A binder for this site on the bacterial Fe(2+)-trafficking protein faced a mixed chemical problem. Helices and loops presented aromatic rings, leucines and prolines among charged and amide side chains, so nonpolar surface had to be covered without stranding polar groups away from water.

The target sequence: MSFTCKRCGQNEGQFEKTPYPGPYGSTILENTCQSCWNEWFDASLIMLNEYRMNLLDPRHAELYDRQMLAFLGLSESEEDDPNLILKPPENPPH

The starting antibody Fv: VH: QVQLVQSGAEVKKPGASVKVSCKASGYTFTDADINWMRQAPGQGLEWMGWINPDSGDTTYADKFQGRVTFTLDTSISTAYMELSRLRSDDTAVYYCARTTGKLSLDLQIFFIWGQGTLVTVSS VL: DVVMTQSPLSLPVTLGQPASISCRSSQSLYSELYPKNLHWYLQKPGQSPQLLIYLALVHASGVPDRFSGSGSGTDFTLKISRVEAEDVGVYYCMQDVTEPPTFGQGTKLEIK

Structure prediction before any mutation:
């Protein structure tokens, strides 16, 4: 299967190794380009600060994962999720 | 409340060994790596390595390879660092610290530190 | 190993005034996985280190808003907008882009 980024639609910039080990690591490796990952990483740092998230708290760690998947276009139904802090992009960011 | 509580100060002679304990509380012990650092008097911090409490995997800094061993007793949520063939320049405060179980396995961000254990090596 | 160089090493500050600490690395702290692999710790007198800022700019739990981090690549800065008495101690930067993680030599902040 050829690579296509789920967020921006481009076919280049696939990672060789997942940037995010754990249960979502293969999903990101297969579906997210490096530039979209970097945009998520930058947005996530702002989110962590703005909401004073504590990654030692399992609820905040789970929320972090939900925000990541939504931001990268890897979630099925995120438009009306009441827990979503960051909105999925309406248009490709590129 | 997440805590790491270390064993008390030790005085050792050159050539001996020391074993420092680090007891975790307030979280599931297997959720995060335990790292070990030391700080000689009046000096900065030096990383010694880590142990993964879930897998038992270890990494030792090259400087300590062959002299240091990290072990676990998961039944009491405790990690141990044993340093052998002690020299006077091993005199330092030894710290355990935990990372997060989130972000990445490769990130070594020390969110919580133990209180430190002074090990003095003198003849 | 990556060498971390802090400036200044000694930082006397008047209460209520700003402070700024520089940290420079011998190589870029960018990686394709995490572009800002720089963390700040404070060691208060007689205490163990505590995390202040991680990933260059994120506050650890309980860290006051007067602390801020910035920088990228090889040059990073920790700022305190108004120094309080409880801010006294030694500040360390640390990189984790390459194992072994390495610390700067420390900046001792004290009230003059």
């Amino acid at each position: 299967m050829s690579f296509t980024c789920k967020r921006c639609g481009q076919n280049e910039g696939q990672f060789e190794k997942t940037p995010y080990p754990g249960p979502y690591g293969s999903t990101i490796l297969e579906n997210t380009c490096q530039s979209c990952w970097n945009e998520w990483f930058d947005a996530s740092l702002i989110m962590l600060n703005e909401y004073r998230m504590n990654l030692l708290d399992p609820r905040h760690a789970e929320l972090y994962d939900r925000q990541m998947l939504a931001f990268l276009g890897l979630s099925e139904s995120e438009e009306d999720d009441p827990n979503l802090i960051l909105k999925p992009p309406e248009n490709p960011p590129h | 409340q997440v805590q790491l509580v270390q064993s008390g100060a030790e005085v050792k002679k050159p050539g001996a060994s020391v074993k420092v304990s680090c007891k975790a509380s307030g979280y599931t012990f297997t959720d995060a790596d335990i790292n070990w650092m030391r700080q000689a008097p009046g000096q900065g911090l030096e990383w010694m390595g880590w142990i993964n409490p879930d897998s038992g995997d270890t990494t030792y800094a090259d400087k300590f390879q062959g002299r240091v061993t990290f072990t676990l007793d998961t039944s009491i949520s405790t990690a141990y660092m044993e340093l052998s063939r002690l020299r006077s320049d091993d005199t330092a405060v030894y710290y355990c610290a935990r990372t997060t179980g989130k972000l990445s396995l490769d990130l070594q961000i020390f969110f919580i530190w133990g209180q430190g254990t002074l090990v003095t090596v003198s003849s | 190993d990556v060498v971390m160089t802090q400036s200044p090493l000694s930082l006397p500050v008047t209460l209520g005034q700003p402070a700024s600490i520089s940290c420079r690395s011998s190589q870029s702290l960018y990686s394709e996985l995490y572009p800002k692999n720089l963390h700040w710790y404070l060691q208060k007198p007689g205490q163990s280190p505590q995390l202040l800022i991680y990933l260059a700019l994120v506050h650890a739990s309980g860290v006051p808003d007067r602390f801020s981090g910035s920088g990228s690549g090889t040059d990073f800065t920790l700022k305190i907008s108004r120094v309080e008495a409880e801010d006294v101690g030694v500040y360390y930067c640390m990189q984790d882009v390459t194992e072994p993680p390495t610390f700067g030599q420390g900046t001792k902040l004290e009230i003059k």

HC and LC denote the antibody's heavy and light chains, and numbering is sequential along each chain. All structures and effects on binding were computed from models of the complex, not measured. Each step began from the parent sequence, the best design up to that point.

The first replacement, HC L103W in CDR-H3, was predicted to strengthen binding. Leucine had rested against target L55 and Y64, whereas tryptophan lay against target P23. A broad aromatic face suits a proline ring, which may explain the gain. HC W103 entered the parent sequence.

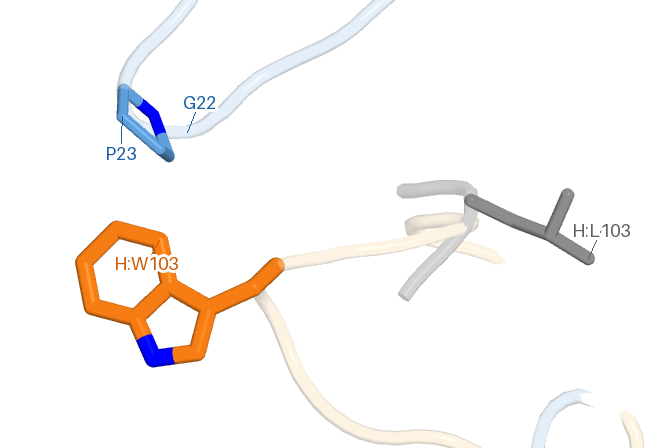
HC L103W is shown near target G22 and P23, with the old binder overlaid on the new pose, the old side chain gray, the new one orange and target residues blue. These views use one predicted model apiece and draw its polar contacts as dashes; some don't hold up in repeat predictions, and the text doesn't count them.

Next came LC P35S and N37L in CDR-L1, and predicted binding improved. LC position 35 lost its contact with target F41, and position 37 had no steady partner before or after. Elsewhere, HC K102, HC S104 and LC Y54 gained contacts with target P58, Y20 and L55, respectively, while LC L33 lost those with target F15 and W37. The benefit seemed indirect and could not be assigned to either replacement. Both were kept.

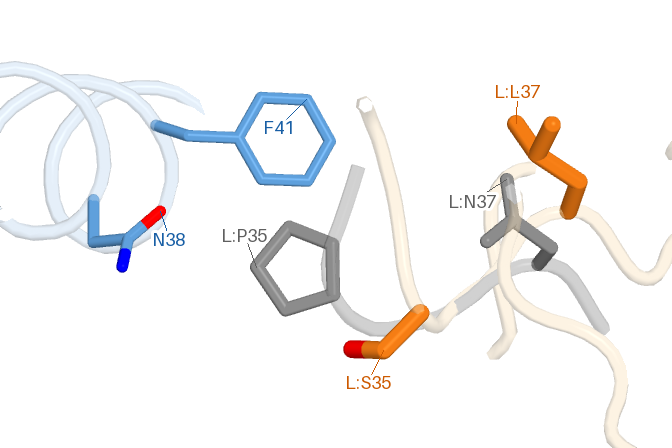
LC P35S and N37L are shown with target N38 and F41.

With HC L105G in CDR-H3, predicted binding was reduced. Leucine had leaned on target Y20, but glycine only grazed target P21, and the contacts gained in the previous step disappeared. Glycine removes nonpolar surface and loosens a backbone, and either effect could have mattered. Leucine stayed.

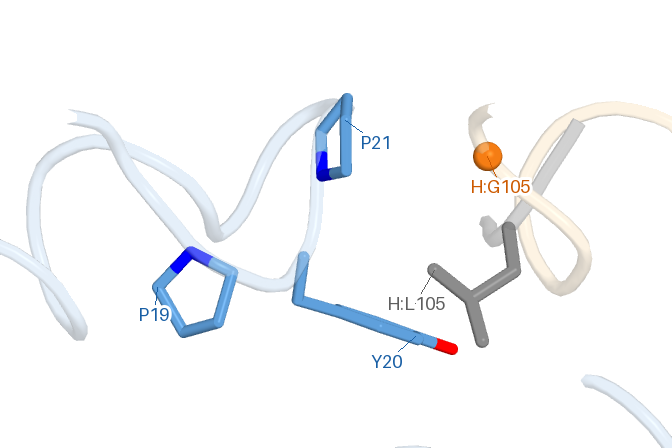
HC L105G is shown beside target P19, Y20 and P21.

Pairing LC L33I in CDR-L1 with LC V58I in CDR-L2 was predicted to weaken binding greatly. LC I33 still met target P19 and added a backbone hydrogen bond to target W37. LC I58 reached target N49 as well as L45 and L48, but its neighbor LC L57 lost target L45. Crowding was plausible, though neither replacement could be blamed alone. Both were dropped.

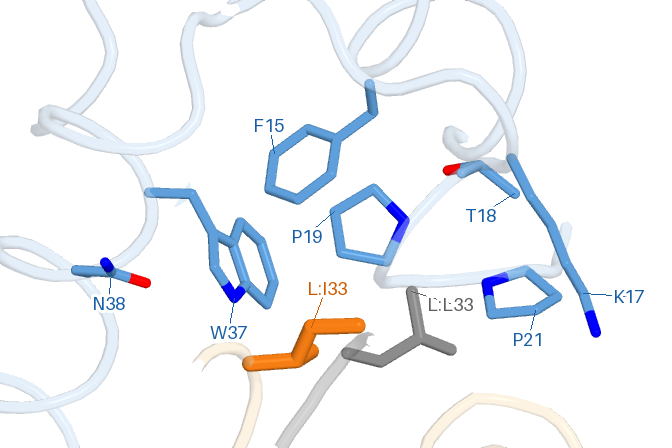
LC L33I is shown among target residues including F15, P19 and W37.

LC V58M alone also sharply reduced predicted binding. Like isoleucine, methionine extended the contact to target N49, and LC L57 again lost target L45. The repeated pattern suggested that the space against this helix suited valine and nothing much larger, so valine remained.

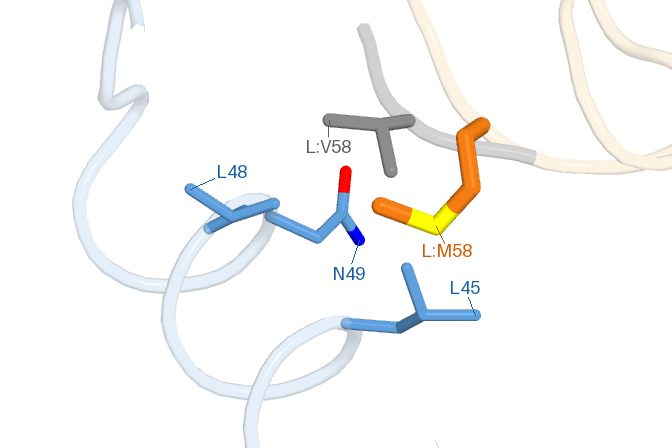
LC V58M is shown against target L45, L48 and N49.

After LC E32A in CDR-L1, predicted binding was much reduced. Glutamate had lain against target K17, whereas alanine made a backbone hydrogen bond to target N38. The pose shifted, and CDR-H3 lost contacts with target Y20 and P58. A polar side chain here may have helped orient the antibody. The parent sequence stood.

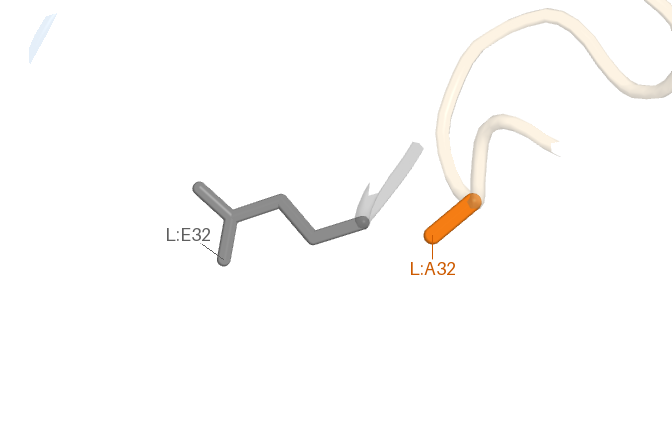
LC E32A is shown with the old binder overlaid on the new pose.

Together, HC R98T and T100D in CDR-H3 were predicted to weaken binding severely. HC position 98 lost its faint touch on target L56, and position 100 traded contact with target L55 for a marginal one with L56. HC I112 also lost target L56. Placing a carboxylate beside leucines may have been costly, but so may removing the arginine. Neither replacement was retained.

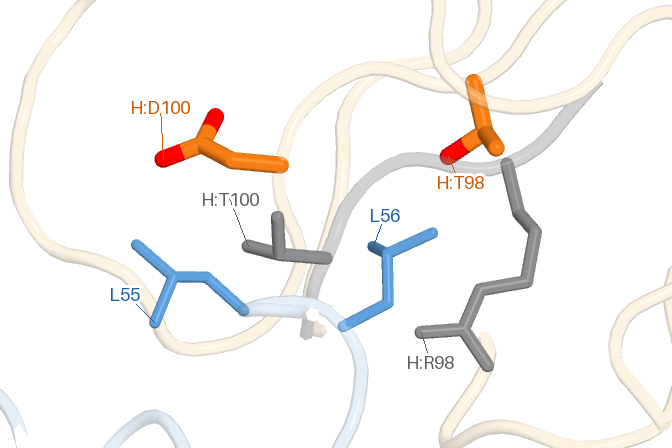
HC R98T and T100D are shown with target L55 and L56.

Combining HC T100S with LC L57F in CDR-L2 left predicted binding essentially unchanged. Serine, lacking threonine's methyl group, only brushed target L55 and L56. Phenylalanine preserved leucine's contact with target L45 and its backbone hydrogen bond to target N49, a bond that needs no particular side chain. The pair was not adopted.

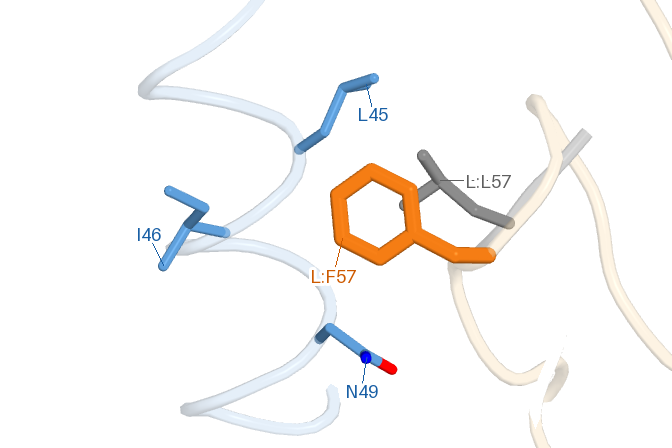
LC L57F is shown near target L45, I46 and N49.

LC A60D in CDR-L2 made little difference to predicted binding. Alanine had scarcely reached target R52, and aspartate found no steady partner. An opposite charge nearby was evidently not enough to produce a salt bridge, and alanine stayed.

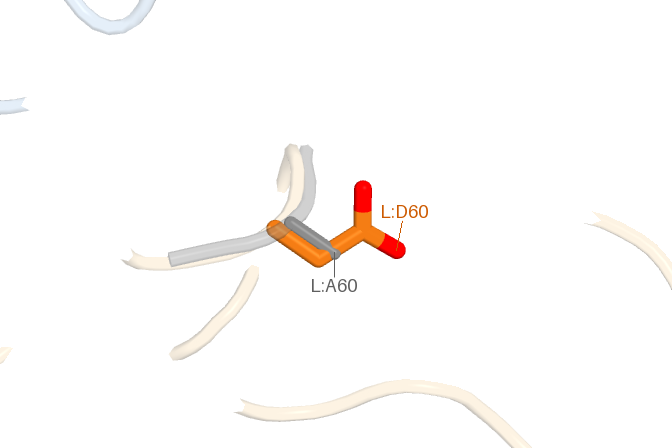
LC A60D is shown with no target residue close enough to draw.

For HC F111Y in CDR-H3, predicted binding was again about the same. Either ring lay against target L56, so the added hydroxyl seemed to offer little. LC H59 lost its contact with target R52 without evident cost. The parent sequence kept phenylalanine.

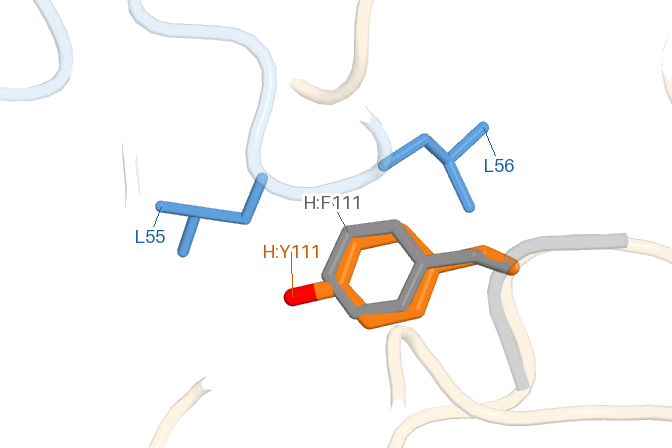
HC F111Y is shown beside target L55 and L56.

The framework replacement LC Y54V was predicted to weaken binding markedly. Valine still touched target L55, as tyrosine had, and LC L33 even regained target F15 and W37. The contacts did not explain the loss, although the larger ring may have supported the surrounding loops. Tyrosine was retained.

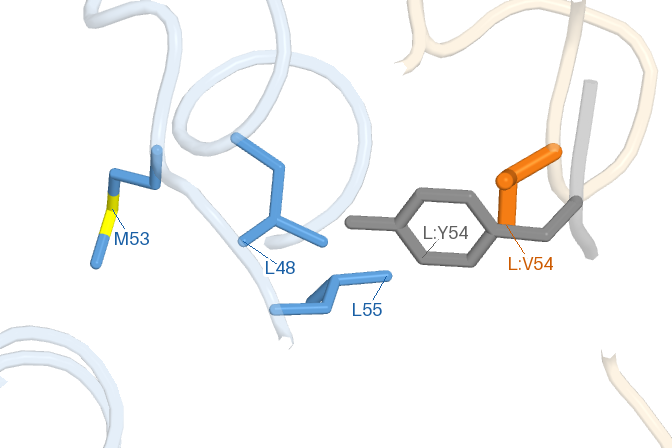
LC Y54V is shown with target L48, M53 and L55.

When HC K102M in CDR-H3 accompanied LC Y54N, predicted binding fell steeply. Lysine had contacted target P58 and tyrosine target L55, but the variant could not be placed reliably, so its contacts were unknown. Given the preceding step, losing tyrosine might have sufficed; the effect of methionine remained unresolved. Both were discarded.

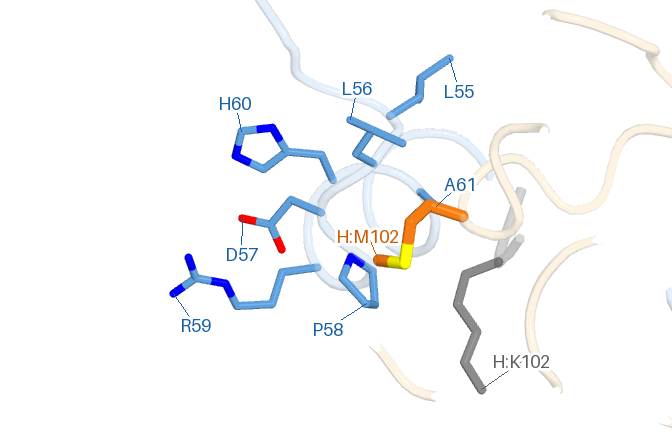
HC K102M is overlaid on the earlier pose near target residues including L55, P58 and A61.

HC S104H in CDR-H3 improved predicted binding. Serine had touched target Y20 and hydrogen-bonded to target D65. Histidine gave up that bond but spread along the target loop at Y20, P21, G22 and P23. Nearby, HC W103 gained target Y20, HC L105 gained target W37, and HC T100 hydrogen-bonded to the backbone of target L55. A flat, polar ring probably suited a loop offering both rings and peptide groups. HC H104 joined the parent sequence.

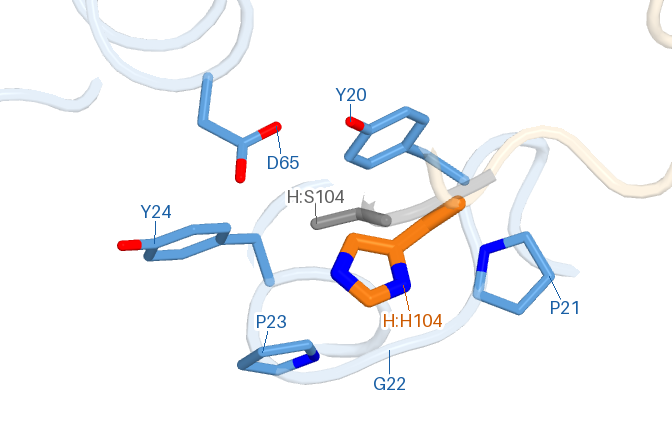
HC S104H is shown with the target stretch from Y20 to Y24 and with target D65.

On this new parent sequence, LC E32H left predicted binding about unchanged. Both residues made a backbone hydrogen bond to target Q34. HC H104 gained a hydrogen bond to the backbone of target P21, while HC K102 lost target P58. Negative charge thus appeared dispensable at LC position 32, though glutamate stayed.

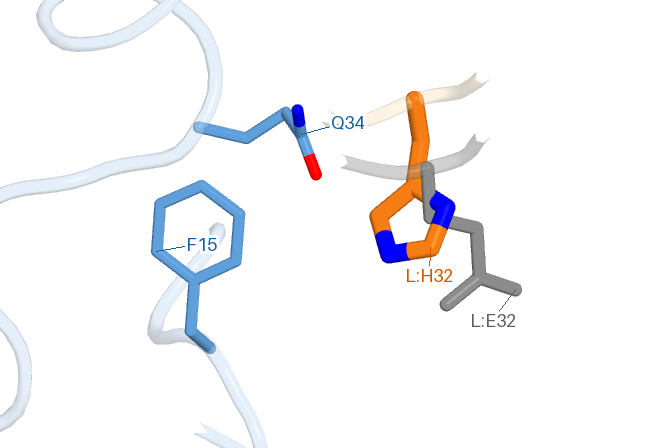
LC E32H is shown near target F15 and Q34.

At the same position, LC E32F was predicted to weaken binding greatly. No trustworthy pose emerged, so the fate of the bond to target Q34 was unknown. Since histidine was tolerated while alanine and phenylalanine were not, polarity seemed more important than size. Glutamate was again kept.

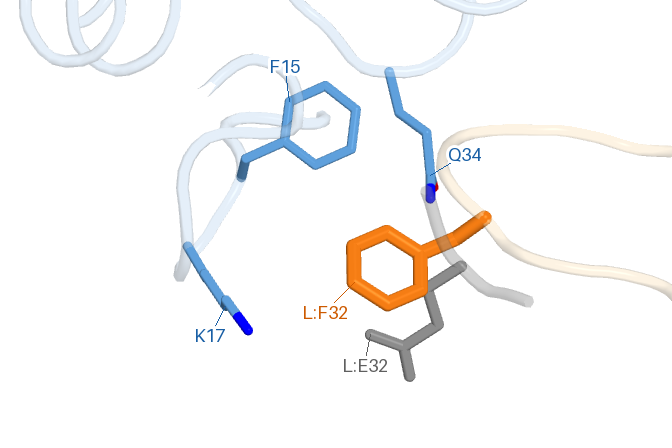
LC E32F is overlaid on the earlier pose beside target F15, K17 and Q34.

LC Y30N in CDR-L1 had no clear effect on predicted binding. Tyrosine had only skimmed target N38, and asparagine made no lasting contact, as might be expected at the rim of an interface. The replacement was not carried forward.

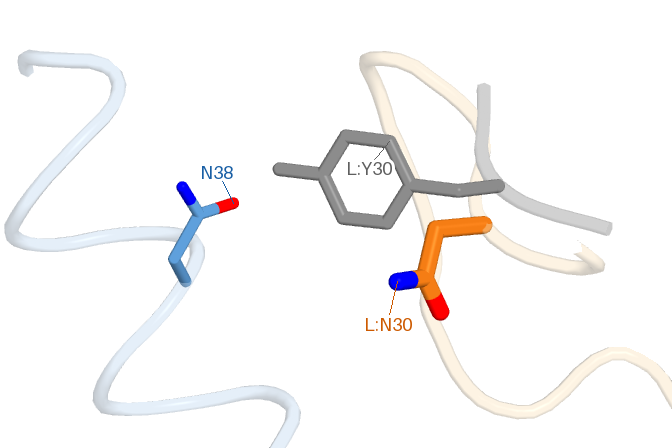
LC Y30N is shown with target N38.

The step to HC H104F reduced predicted binding. Phenylalanine left the target loop from Y20 to P23 and settled against target F41 and L55. HC K102 took up contacts with that loop and a salt bridge to target D65, but HC T100 lost its hydrogen bond. A wholly nonpolar ring apparently favored a different patch and rearranged CDR-H3. Histidine remained.

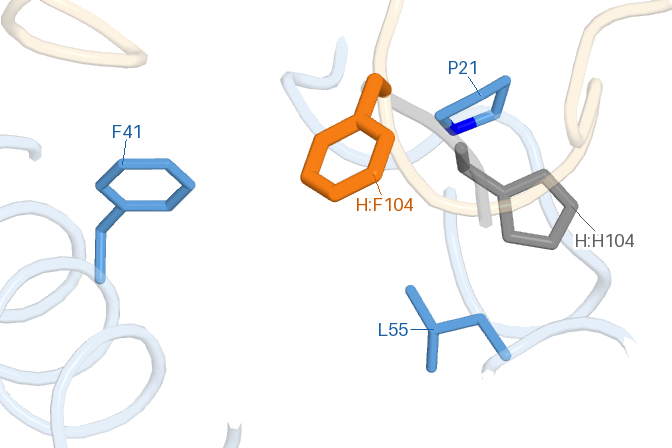
HC H104F is shown with target P21, F41 and L55, the old binder overlaid on the new pose.

With LC L55F in CDR-L2, predicted binding held roughly level. Both side chains covered target F41 and L45, suggesting that this helical patch accepted either hydrophobic shape. CDR-H3 exchanged some contacts, with HC L105 gaining target Y64 and losing target W37. Leucine was kept.

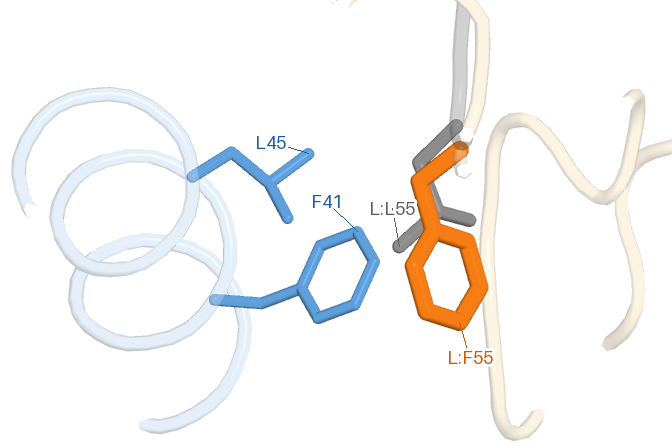
LC L55F is shown against target F41 and L45.

The best design overall carried HC L103W, HC S104H, LC P35S and LC N37L. Its predicted binding was greatly improved over the start, and its interface was modelled with confidence.

Its sequence: VH: QVQLVQSGAEVKKPGASVKVSCKASGYTFTDADINWMRQAPGQGLEWMGWINPDSGDTTYADKFQGRVTFTLDTSISTAYMELSRLRSDDTAVYYCARTTGKWHLDLQIFFIWGQGTLVTVSS VL: DVVMTQSPLSLPVTLGQPASISCRSSQSLYSELYSKLLHWYLQKPGQSPQLLIYLALVHASGVPDRFSGSGSGTDFTLKISRVEAEDVGVYYCMQDVTEPPTFGQGTKLEIK

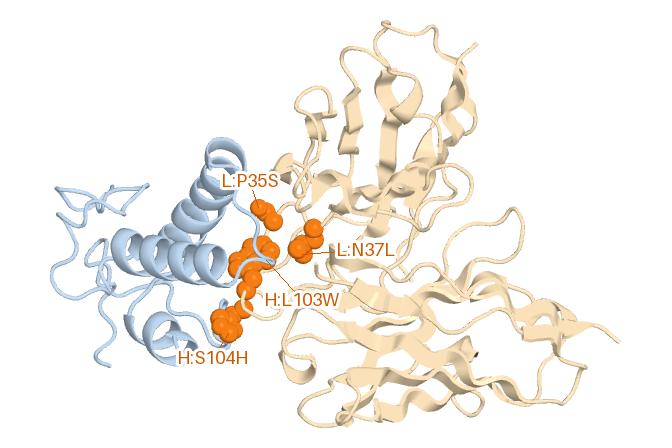
The whole final complex is shown with the target pale blue, the binder pale orange and the side chains that differ from the start as orange spheres.

The predictions favored a CDR-H3 that covered the target's proline-containing loop and nearby hydrophobic residues. This meant a large aromatic at HC 103, which ended against target Y20, L55 and Y64; a polar ring at HC 104 along target Y20 to P23; and leucine at HC 105 against target Y20, W37 and F41. A small hydroxyl residue suited HC 100, while an aromatic at HC 111 joined HC I112 over target L56.

In the light chain, the predictions favored a polar residue at LC 32, tyrosine at LC 54, hydrophobic side chains at LC 55 and 57, and compact valine at LC 58 against target L45 and L48. LC S35 and L37 were supported only as a pair. Hydrogen bonding from LC H59 to target N49 and the salt bridge from LC D65 to target R52 persisted but were never tested. The changes to avoid were glycine at HC 105, phenylalanine at HC 104, the HC R98T and T100D pair, nonpolar residues at LC 32, a smaller side chain at LC 54, and extra bulk at LC 58.